# Fitting a nanobody to a charged surface on CcmA

A surface that mixes acidic and basic side chains with small nonpolar ones poses a chemical problem: a binder must shed water to reach it, yet give each buried charge or backbone polar group a new partner. Here that surface belongs to the heme ABC exporter ATP-binding protein CcmA from Actinomycetota. All structures and binding changes below are computed, not measured in the lab.

Target sequence: MPRIGQESVAPSPAVPLTPHPSSSASSTDAPPRSHVAVARSVDVRIGRTRVLAGLDFTVAPGEVVGVTGPNGSGKSTLLRVLATLRRPAAGSLEILGRSWPHVSTPEVRRRIVLVGHDPGLHPDLTLAENLELVAALSGESSSSARCALADVGLAAAADRPAGACSEGMRRRSGLARALLCRPQLLLLDEPHASLDVASRPLVAGIADRVTARGGAVVVVTHDVEGANGHLDRVLTLQGGRLTAEARG

Starting nanobody: QVKLEESGGGSVQTGGSLRLTCAASGRTSILYAMGWFRQAPGKEREFVSGIDLSDGDAGYADSVKGRFTISRDNAKNTVDLQMNSLKPEDTAIYYCAARPPAEYRRLGTPLDYWGQGTQVTVSS

Backbone model:
């Protein structure tokens, strides 16, 4: 996966003779990258509460960003803003080069996937039937649906009604849906919750697939230590704003 | 350690083609992805294309989709970017990038490996 992101010896005193000059400083310092999503000075109110208050956020292609903070700090609200499911009251949002109102078009939204607590499965359909519908709407074959279930460890449960599945199985089905949709922006709300220990690496694997194609991933989690090796950076949401965690 | 070396840059006229190659050496078995970014003068580095080394699944920036094709050769540890129908706005330094899987990043490997870049110039 092209991890996206983007320098020797002090340069020769003149002009380099090749397109790859050695420079002692530039080879280790990646220049700033363009962004998949940019939120600038974003406000969101829910009732009388300003849940996001001048919030700034960016995520770049190939980047996996973690967002932590106490329950009720607005982490799910942030994900809904990034999913274009909640328009900011103030500030600006740009996703995949588009701003409101164009950011809310089907063209942009089909490139965004939010995996939250509710997987959106019809309880009377099997897991396979649910994902076959998703595949059809995404222009994928029905066999892709079963492959996605197999990729999240649900091949044996594919013919089980979604209503008969455990919470962990339904959560993994949401991850399978993300695989089918091939998002350029993947938003994960507590993706490790209700996963057994053996299934927790699935989240990192899915993030790797998305970032290999130049996509970006945002993970809301309270378990930063369990996910720390999978995240490129971590931000803390508090007081309606994000701050970077100090690097050790 | 992984080292990346780009080649194939140069000058062409509008409508022309170039093929860039990135050769990876060192501990290449730890890489899951390789790809290309570019940086025009005065602009931020932007994603161009990327490929999953395990299955060949590829992604492209909207600005190059349909004109550029990324491919891999895992036996040679190379990734190529075939650039067709070049435009003056494709003028930039093109950087190869590679990334190990998340599990290896926790073992003290760098988050990303970068080449030194190769100049592509498209004249009108």
């Amino acid at each position: 996966m092209p991890r996206i992101g983007q320098e020797s010896v002090a340069p020769s005193p003149a002009v380099p003779l090749t397109p790859h000059p050695s420079s002692s400083a530039s080879s280790t310092d990646a220049p700033p990258r363009s962004h998949v999503a940019v939120a600038r000075s974003v406000d969101v109110r829910i009732g009388r509460t300003r849940v996001l208050a001048g919030l700034d956020f960016t995520v770049a292609p190939g980047e996996v960003v973690g967002v932590t903070g106490p329950n009720g700090s607005g982490k799910s609200t942030l994900l809904r803003v990034l999913a274009t499911l909640r328009r900011p009251a103030a500030g600006s949002l740009e996703i995949l080069g588009r701003s409101w109102p164009h950011v809310s078009t089907p063209e942009v939204r089909r490139r965004i996937v939010l995996v939250g607590h509710d997987p959106g499965l019809h309880p009377d359909l099997t897991l396979a039937e649910n994902l076959e519908l998703v595949a059809a709407l995404s222009g994928e074959s029905s066999s892709s649906a079963r492959c996605a279930l197999a990729d999240v460890g649900l091949a044996a449960a594919a013919d089980r009604p979604a209503g008969a599945c455990s919470e962990g199985m339904r959560r993994r089905s949401g991850l399978a849906r993300a695989l089918l949709c091939r998002p350029q922006l993947l938003l994960l709300d507590e993706p490790h919750a209700s996963l057994d220990v053996a299934s927790r690496p699935l989240v990192a694997g899915i993030a790797d697939r998305v970032t290999a194609r130049g996509g970006a991933v945002v993970v809301v989690t309270h378990d930063v230590e369990g996910a720390n090796g999978h995240l490129d950076r971590v931000l803390t949401l508090q007081g309606g704003r994000l701050t970077a965690e100090a690097r050790g | 350690q992984v080292k990346l070396e780009e080649s194939g840059g140069g000058s062409v006229q509008t409508g022309g083609s170039l093929r860039l190659t990135c050769a990876a050496s060192g501990r290449t078995s730890i890489l899951y992805a390789m790809g290309w970014f570019r940086q025009a003068p005065g602009k931020e580095r932007e994603f161009v294309s990327g490929i999953d080394l395990s299955d060949g699944d590829a992604g492209y920036a909207d600005s190059v989709k349909g004109r550029f094709t990324i491919s891999r050769d895992n036996a040679k540890n190379t990734v190529d970017l075939q650039m067709n129908s070049l435009k003056p706005e494709d003028t930039a330094i093109y950087y190869c990038a590679a990334r190990p899987p998340a599990e290896y990043r926790r073992l003290g490997t760098p988050l990303d490996y970068w080449g030194q870049g190769t100049q592509v110039t498209v004249s009108s």

Numbering runs sequentially along each chain, without an antibody numbering scheme. The nanobody's CDR loops meet a target helix carrying D208, A212 and R213, along with the nearby D232, while its framework touches the target loop from P32 to S34. Each round alters the working design, the best nanobody so far.

## CDR1 and the CDR3 loop

Round 1. Does A33S, in CDR1, undermine what the starting design already does well?

Result: No, it is predicted to build on it. Serine rests against the target's A212 as alanine did, adding a hydroxyl with little bulk. The nanobody shifts, and its D112 gains a salt bridge to the target's R33, so the benefit may be indirect. A33S joins the working design.

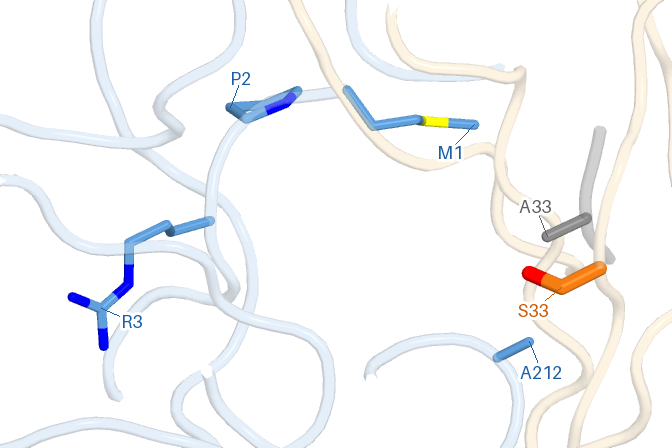
A33S with target A212, showing the old side chain in gray, the new one in orange and target residues in blue. Throughout, dashed lines are the polar contacts of just the one model drawn; a bond that most other predictions lack is treated as absent in the text.

Round 2. Would R106Y, in CDR3, be a step backward?

Result: Yes, predicted binding worsens. Arginine only grazes the target's G229, and tyrosine finds no lasting partner. As the nanobody moves, its F37 and D112 lose the target's R33, and its R45 loses the target's P31. These distant losses may matter more than the local one.

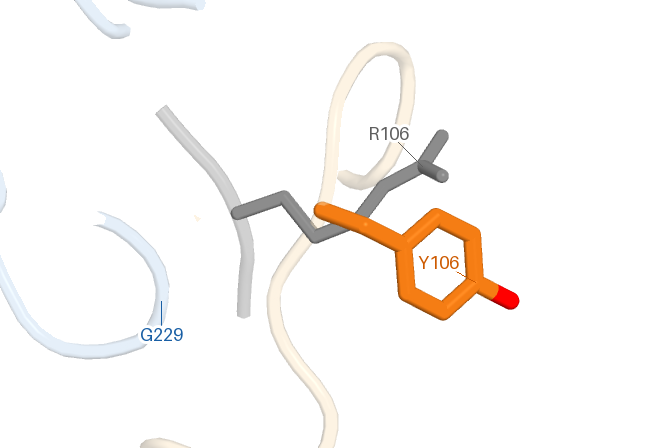
R106Y with target G229.

Round 3. Does the nanobody bind better with A102P, in CDR3?

Result: No, it is predicted to bind far worse. The alanine backbone hydrogen-bonds to the target's D208, whereas the proline variant cannot be placed reliably. Proline has no amide hydrogen to donate and restricts the backbone, and either could explain the loss.

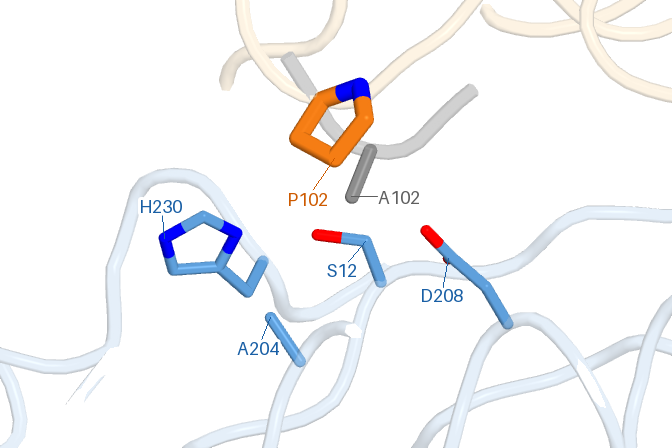
A102P with target A204, D208 and H230.

Round 4. Does D112L, in CDR3, undermine the working design?

Result: Yes, the prediction is that it does. Leucine gives up aspartate's salt bridge to the target's R33 and makes no stable contact in return. The nanobody's E44 now touches that arginine, but its R105 loses a salt bridge to the target's D208. The likely cost is contact lost without adequate replacement.

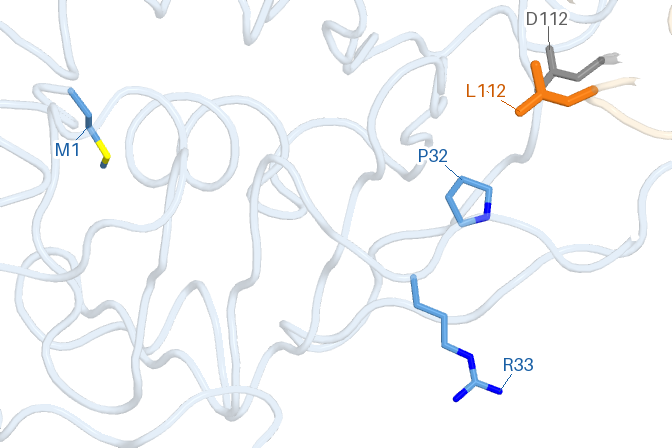
D112L with target P32 and R33.

Round 5. Would R99V, in CDR3, be a step backward?

Result: Yes, predicted binding worsens sharply. Although it sits near the like charge of the target's R33, the arginine hydrogen-bonds to the target's G62 backbone and forms a salt bridge with D232. Short, nonpolar valine can do neither, which probably explains why no dependable complex emerges.

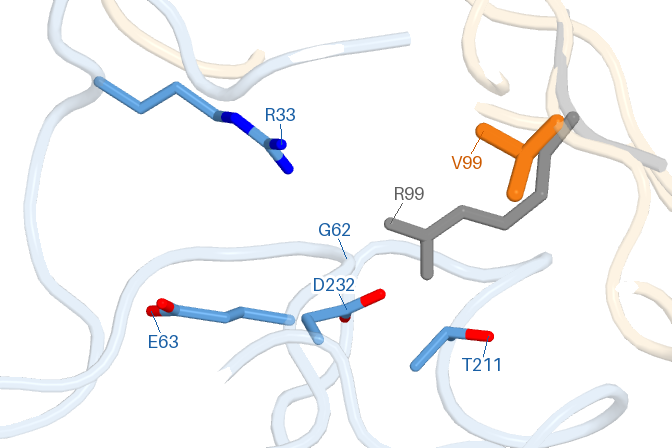
R99V laid onto the earlier design's pose, with target R33, G62 and D232.

## CDR2 and the base of CDR3

Round 6. Does the nanobody bind better with I51F, in CDR2?

Result: No, worse, according to the prediction. Both residues make the same backbone-to-backbone hydrogen bond with the target's A212. The nanobody sits differently with the larger ring, but the contacts do not explain the decline.

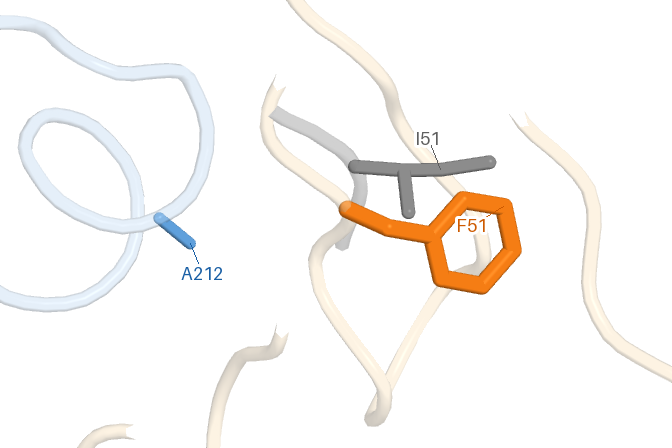
I51F with target A212.

Round 7. Does R99E, in CDR3, undermine the working design?

Result: Yes, severely in the prediction, which yields no trustworthy arrangement. Glutamate might suit the target's R33, but it would repel D232 and cannot replace arginine's hydrogen bond to the G62 backbone. Together with valine, it suggests that this position needs a long, positive hydrogen-bond donor.

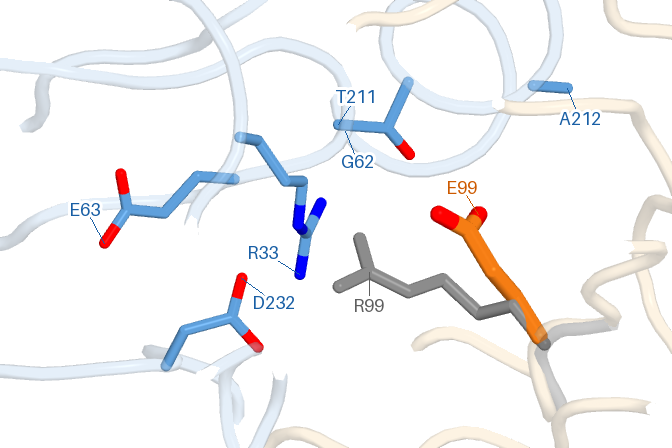
R99E laid onto the earlier design's pose, with target R33, G62 and D232.

## CDR3 beside the target helix

Round 8. Would A102G, in CDR3, be a step backward?

Result: No, the prediction is more like standing still. Glycine keeps the backbone hydrogen bond to the target's D208, and a shift brings the nanobody's E44 against the target's R33. The backbone seems to matter more here than the methyl group. The working design keeps alanine.

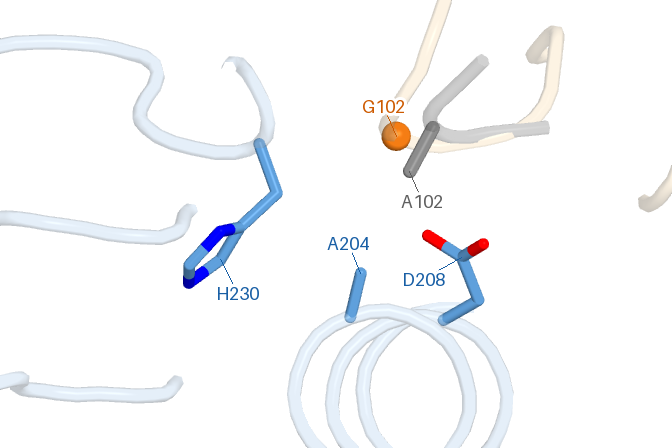
A102G with target A204, D208 and H230.

Round 9. Does the nanobody bind better with P101A, in CDR3?

Result: Yes, predicted binding improves. Both residues only brush the target's D208, so removing the proline ring may help by letting the loop settle differently. The nanobody's E44 gains contact with the target's R33 and a hydrogen bond to its S34 backbone. Meanwhile the nanobody's F37 leaves that arginine, and its K65 moves away from the like charge of the target's R111. P101A is carried forward.

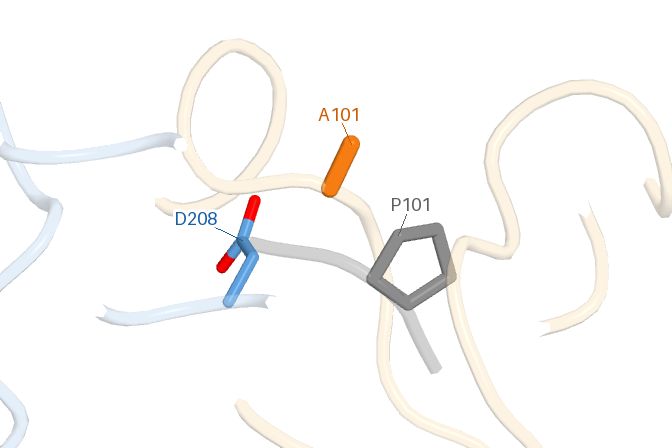
P101A with target D208.

Round 10. Does A102D, in CDR3, undermine the working design?

Result: Yes, the predicted damage is large, with no reliable fit. Alanine now lies against the target's H230 as well as hydrogen-bonding to D208. Aspartate would add bulk and put a negative charge beside that acid. The variants here point to a small, neutral residue with a free backbone NH.

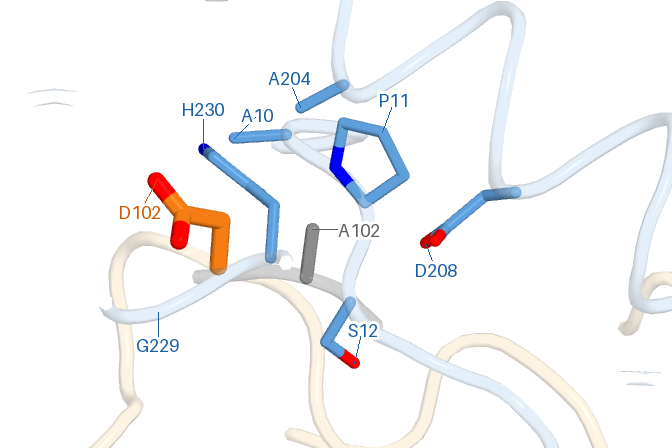
A102D with target D208, G229 and H230.

## The end of CDR3 and the helix-facing loops

Round 11. Would D112Y+Y113D, at the end of CDR3, be a step backward?

Result: No, it is a predicted step forward. By this point neither original residue holds a stable contact, so D112 has no salt bridge to lose. Y112 lies against the target's P32, a natural partner for an aromatic ring, while D113 stays unengaged. The nanobody's D52 gains the target's A212 and its L107 gains the target's N228 and D232, though its Q39 leaves the target's P31. Neither substitution can take the credit alone, and both enter the working design.

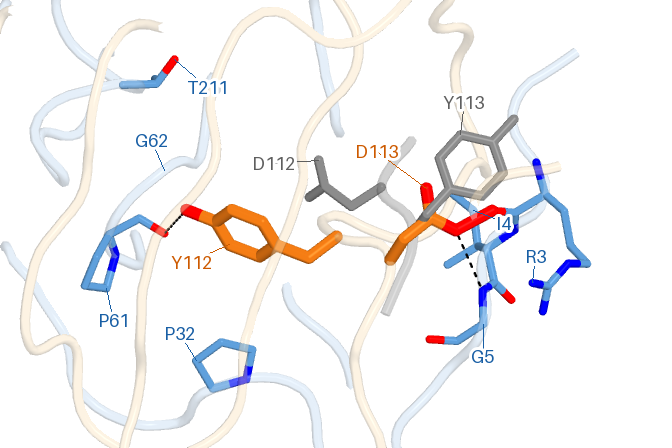
D112Y+Y113D with target P32, P61 and G62.

Round 12. Does the nanobody bind better with Y32G, in CDR1?

Result: No, predicted binding is about the same. Tyrosine covers the target's D208, R209 and A212, while glycine makes no lasting contact. The nanobody's R105 also loses a salt bridge to the target's D232. The contacts do not explain why this costs so little. Tyrosine stays.

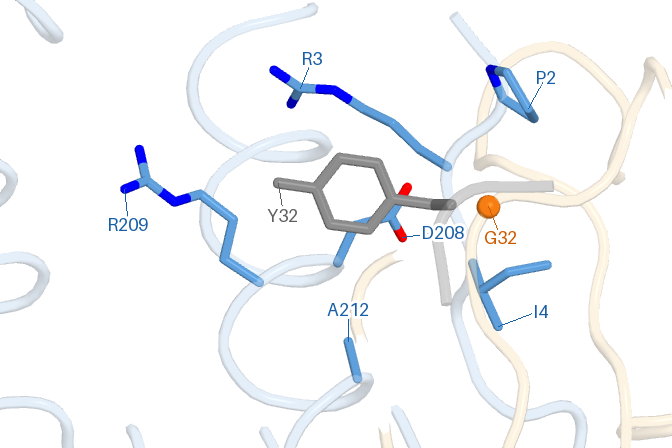
Y32G with target D208, R209 and A212.

Round 13. Does I51D+G108H, spanning CDR2 and CDR3, undermine the working design?

Result: Yes, predicted binding falls steeply. Position 51 loses its backbone hydrogen bond to the target's A212. Histidine reaches the target's R247, where glycine only skimmed D232. The nanobody's D52 also leaves the target's A212, and its D57 and D62 lose their salt bridges to the target's R213 and R111. Position 51 usually faces a nanobody's core, so a charge there could distort CDR2, but either substitution may be responsible.

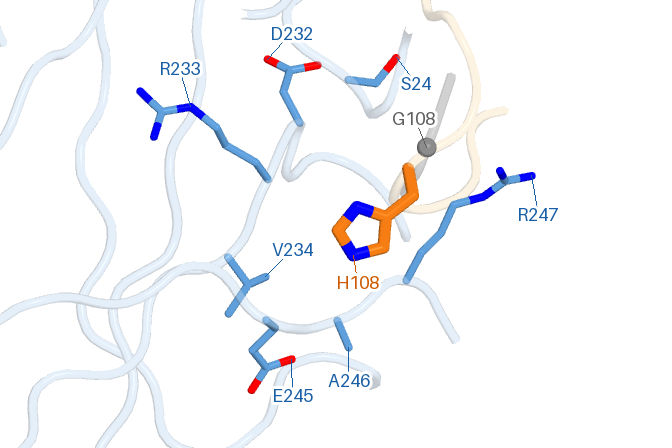
G108H with target D232, R233 and R247.

Round 14. Would A101P+D113Y, which restores both starting residues in CDR3, be a step backward?

Result: Yes, predicted binding worsens. Position 101 still just grazes the target's D208, and position 113 still has no regular partner. The nanobody's D57 adds contact with the target's R213, but its L111 leaves the target's G62. The decline agrees with the earlier preference for alanine at 101, although the tyrosine may contribute.

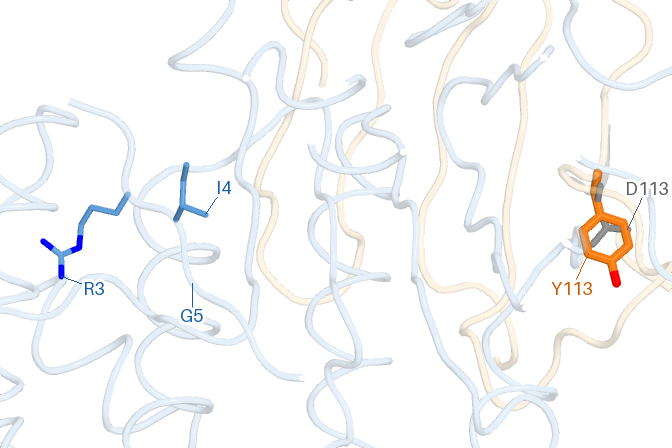
D113Y with target R3, I4 and G5.

## CDR2 and the CDR3 periphery

Round 15. Does the nanobody bind better with G50Y+D57Q, in CDR2?

Result: No, it is predicted to be far worse, with no credible placement. G50 lightly touches the target's A212 and R213, where a tyrosine might not fit. D57 forms salt bridges with the target's R182 and R213, which neutral glutamine cannot do. Crowding, lost charge or both could be the cause.

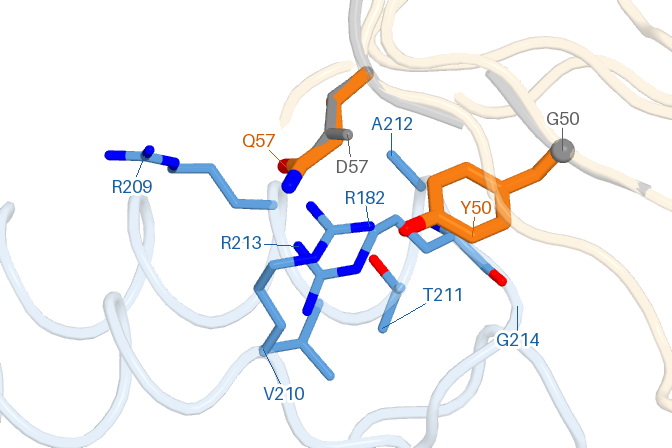
G50Y+D57Q laid onto the earlier design's pose, with target R182, A212 and R213.

Round 16. Does D113S, at the end of CDR3, undermine the working design?

Result: No, it keeps pace in the prediction. The nanobody shifts, but neither aspartate nor serine holds on to the target, suggesting that the negative charge is unnecessary here. The working design retains aspartate.

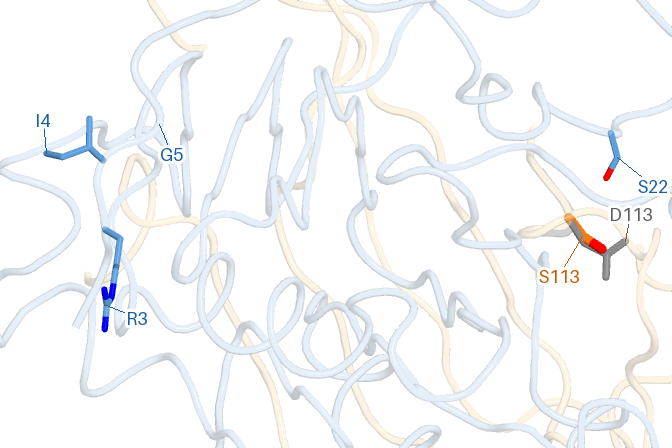
D113S with target R3, I4 and G5.

Round 17. Would G59P+Y104R, spanning CDR2 and CDR3, be a step backward?

Result: Yes, predicted binding worsens greatly, and no convincing complex forms. G59 just brushes the target's R213, and Y104 has no stable target contact, so lost contacts explain little. Proline could strain the backbone, or arginine could unsettle CDR3, but the pairing leaves this open.

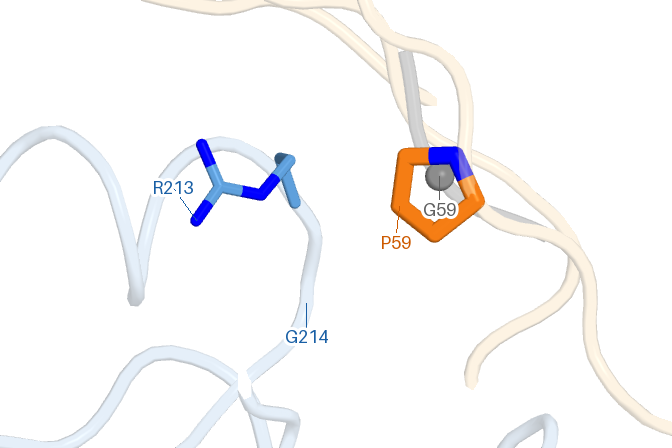
G59P+Y104R with target R213 and G214.

## What this surface asks of a binder

The best design is the one from round 11, carrying A33S+P101A+D112Y+Y113D. It is predicted to bind far better than the starting nanobody, with a confidently modelled interface.

Final sequence: QVKLEESGGGSVQTGGSLRLTCAASGRTSILYSMGWFRQAPGKEREFVSGIDLSDGDAGYADSVKGRFTISRDNAKNTVDLQMNSLKPEDTAIYYCAARPAAEYRRLGTPLYDWGQGTQVTVSS

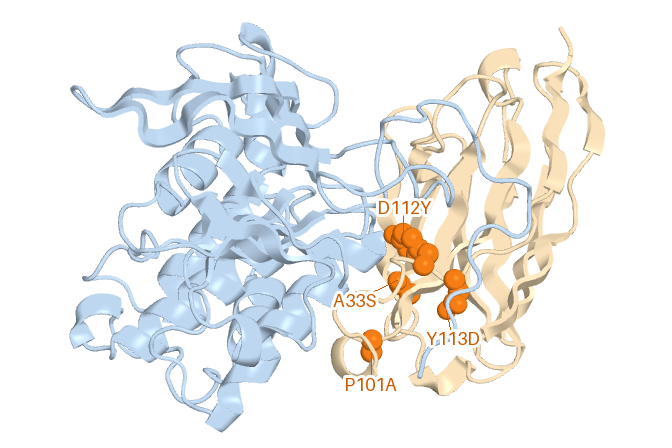
The whole final complex, with the target in pale blue, the nanobody in pale orange and side chains that differ from the start as orange spheres.

The predictions favor matched charges. The clearest case is the nanobody's R99, which serves both the target's G62 backbone and D232. The modelled interface also pairs the nanobody's R105 with the target's D208 and D232, its D57 with the target's R182 and R213, and its D62 with the target's R111, though none of these three is tested alone.

Along the target helix, the predictions favor small residues and available backbone groups: serine at nanobody position 33, alanine at 101, and alanine or glycine at 102 to hydrogen-bond with the target's D208. Isoleucine is preferred at 51, whose backbone meets the target's A212. Elsewhere, the nanobody's R45 and F47 hydrogen-bond to the target loop around S34, its L107 and L111 cover the area around the target's D232, and its Y112 rests on the target's P32. Nanobody position 32 tolerates losing its ring, and 113 accepts aspartate or serine.

The predictions argue against valine or glutamate at 99, proline at 101 or 102, aspartate at 102, phenylalanine at 51, tyrosine at 106 and leucine at 112. They also disfavor I51D+G108H, G50Y+D57Q and G59P+Y104R, though only as pairs.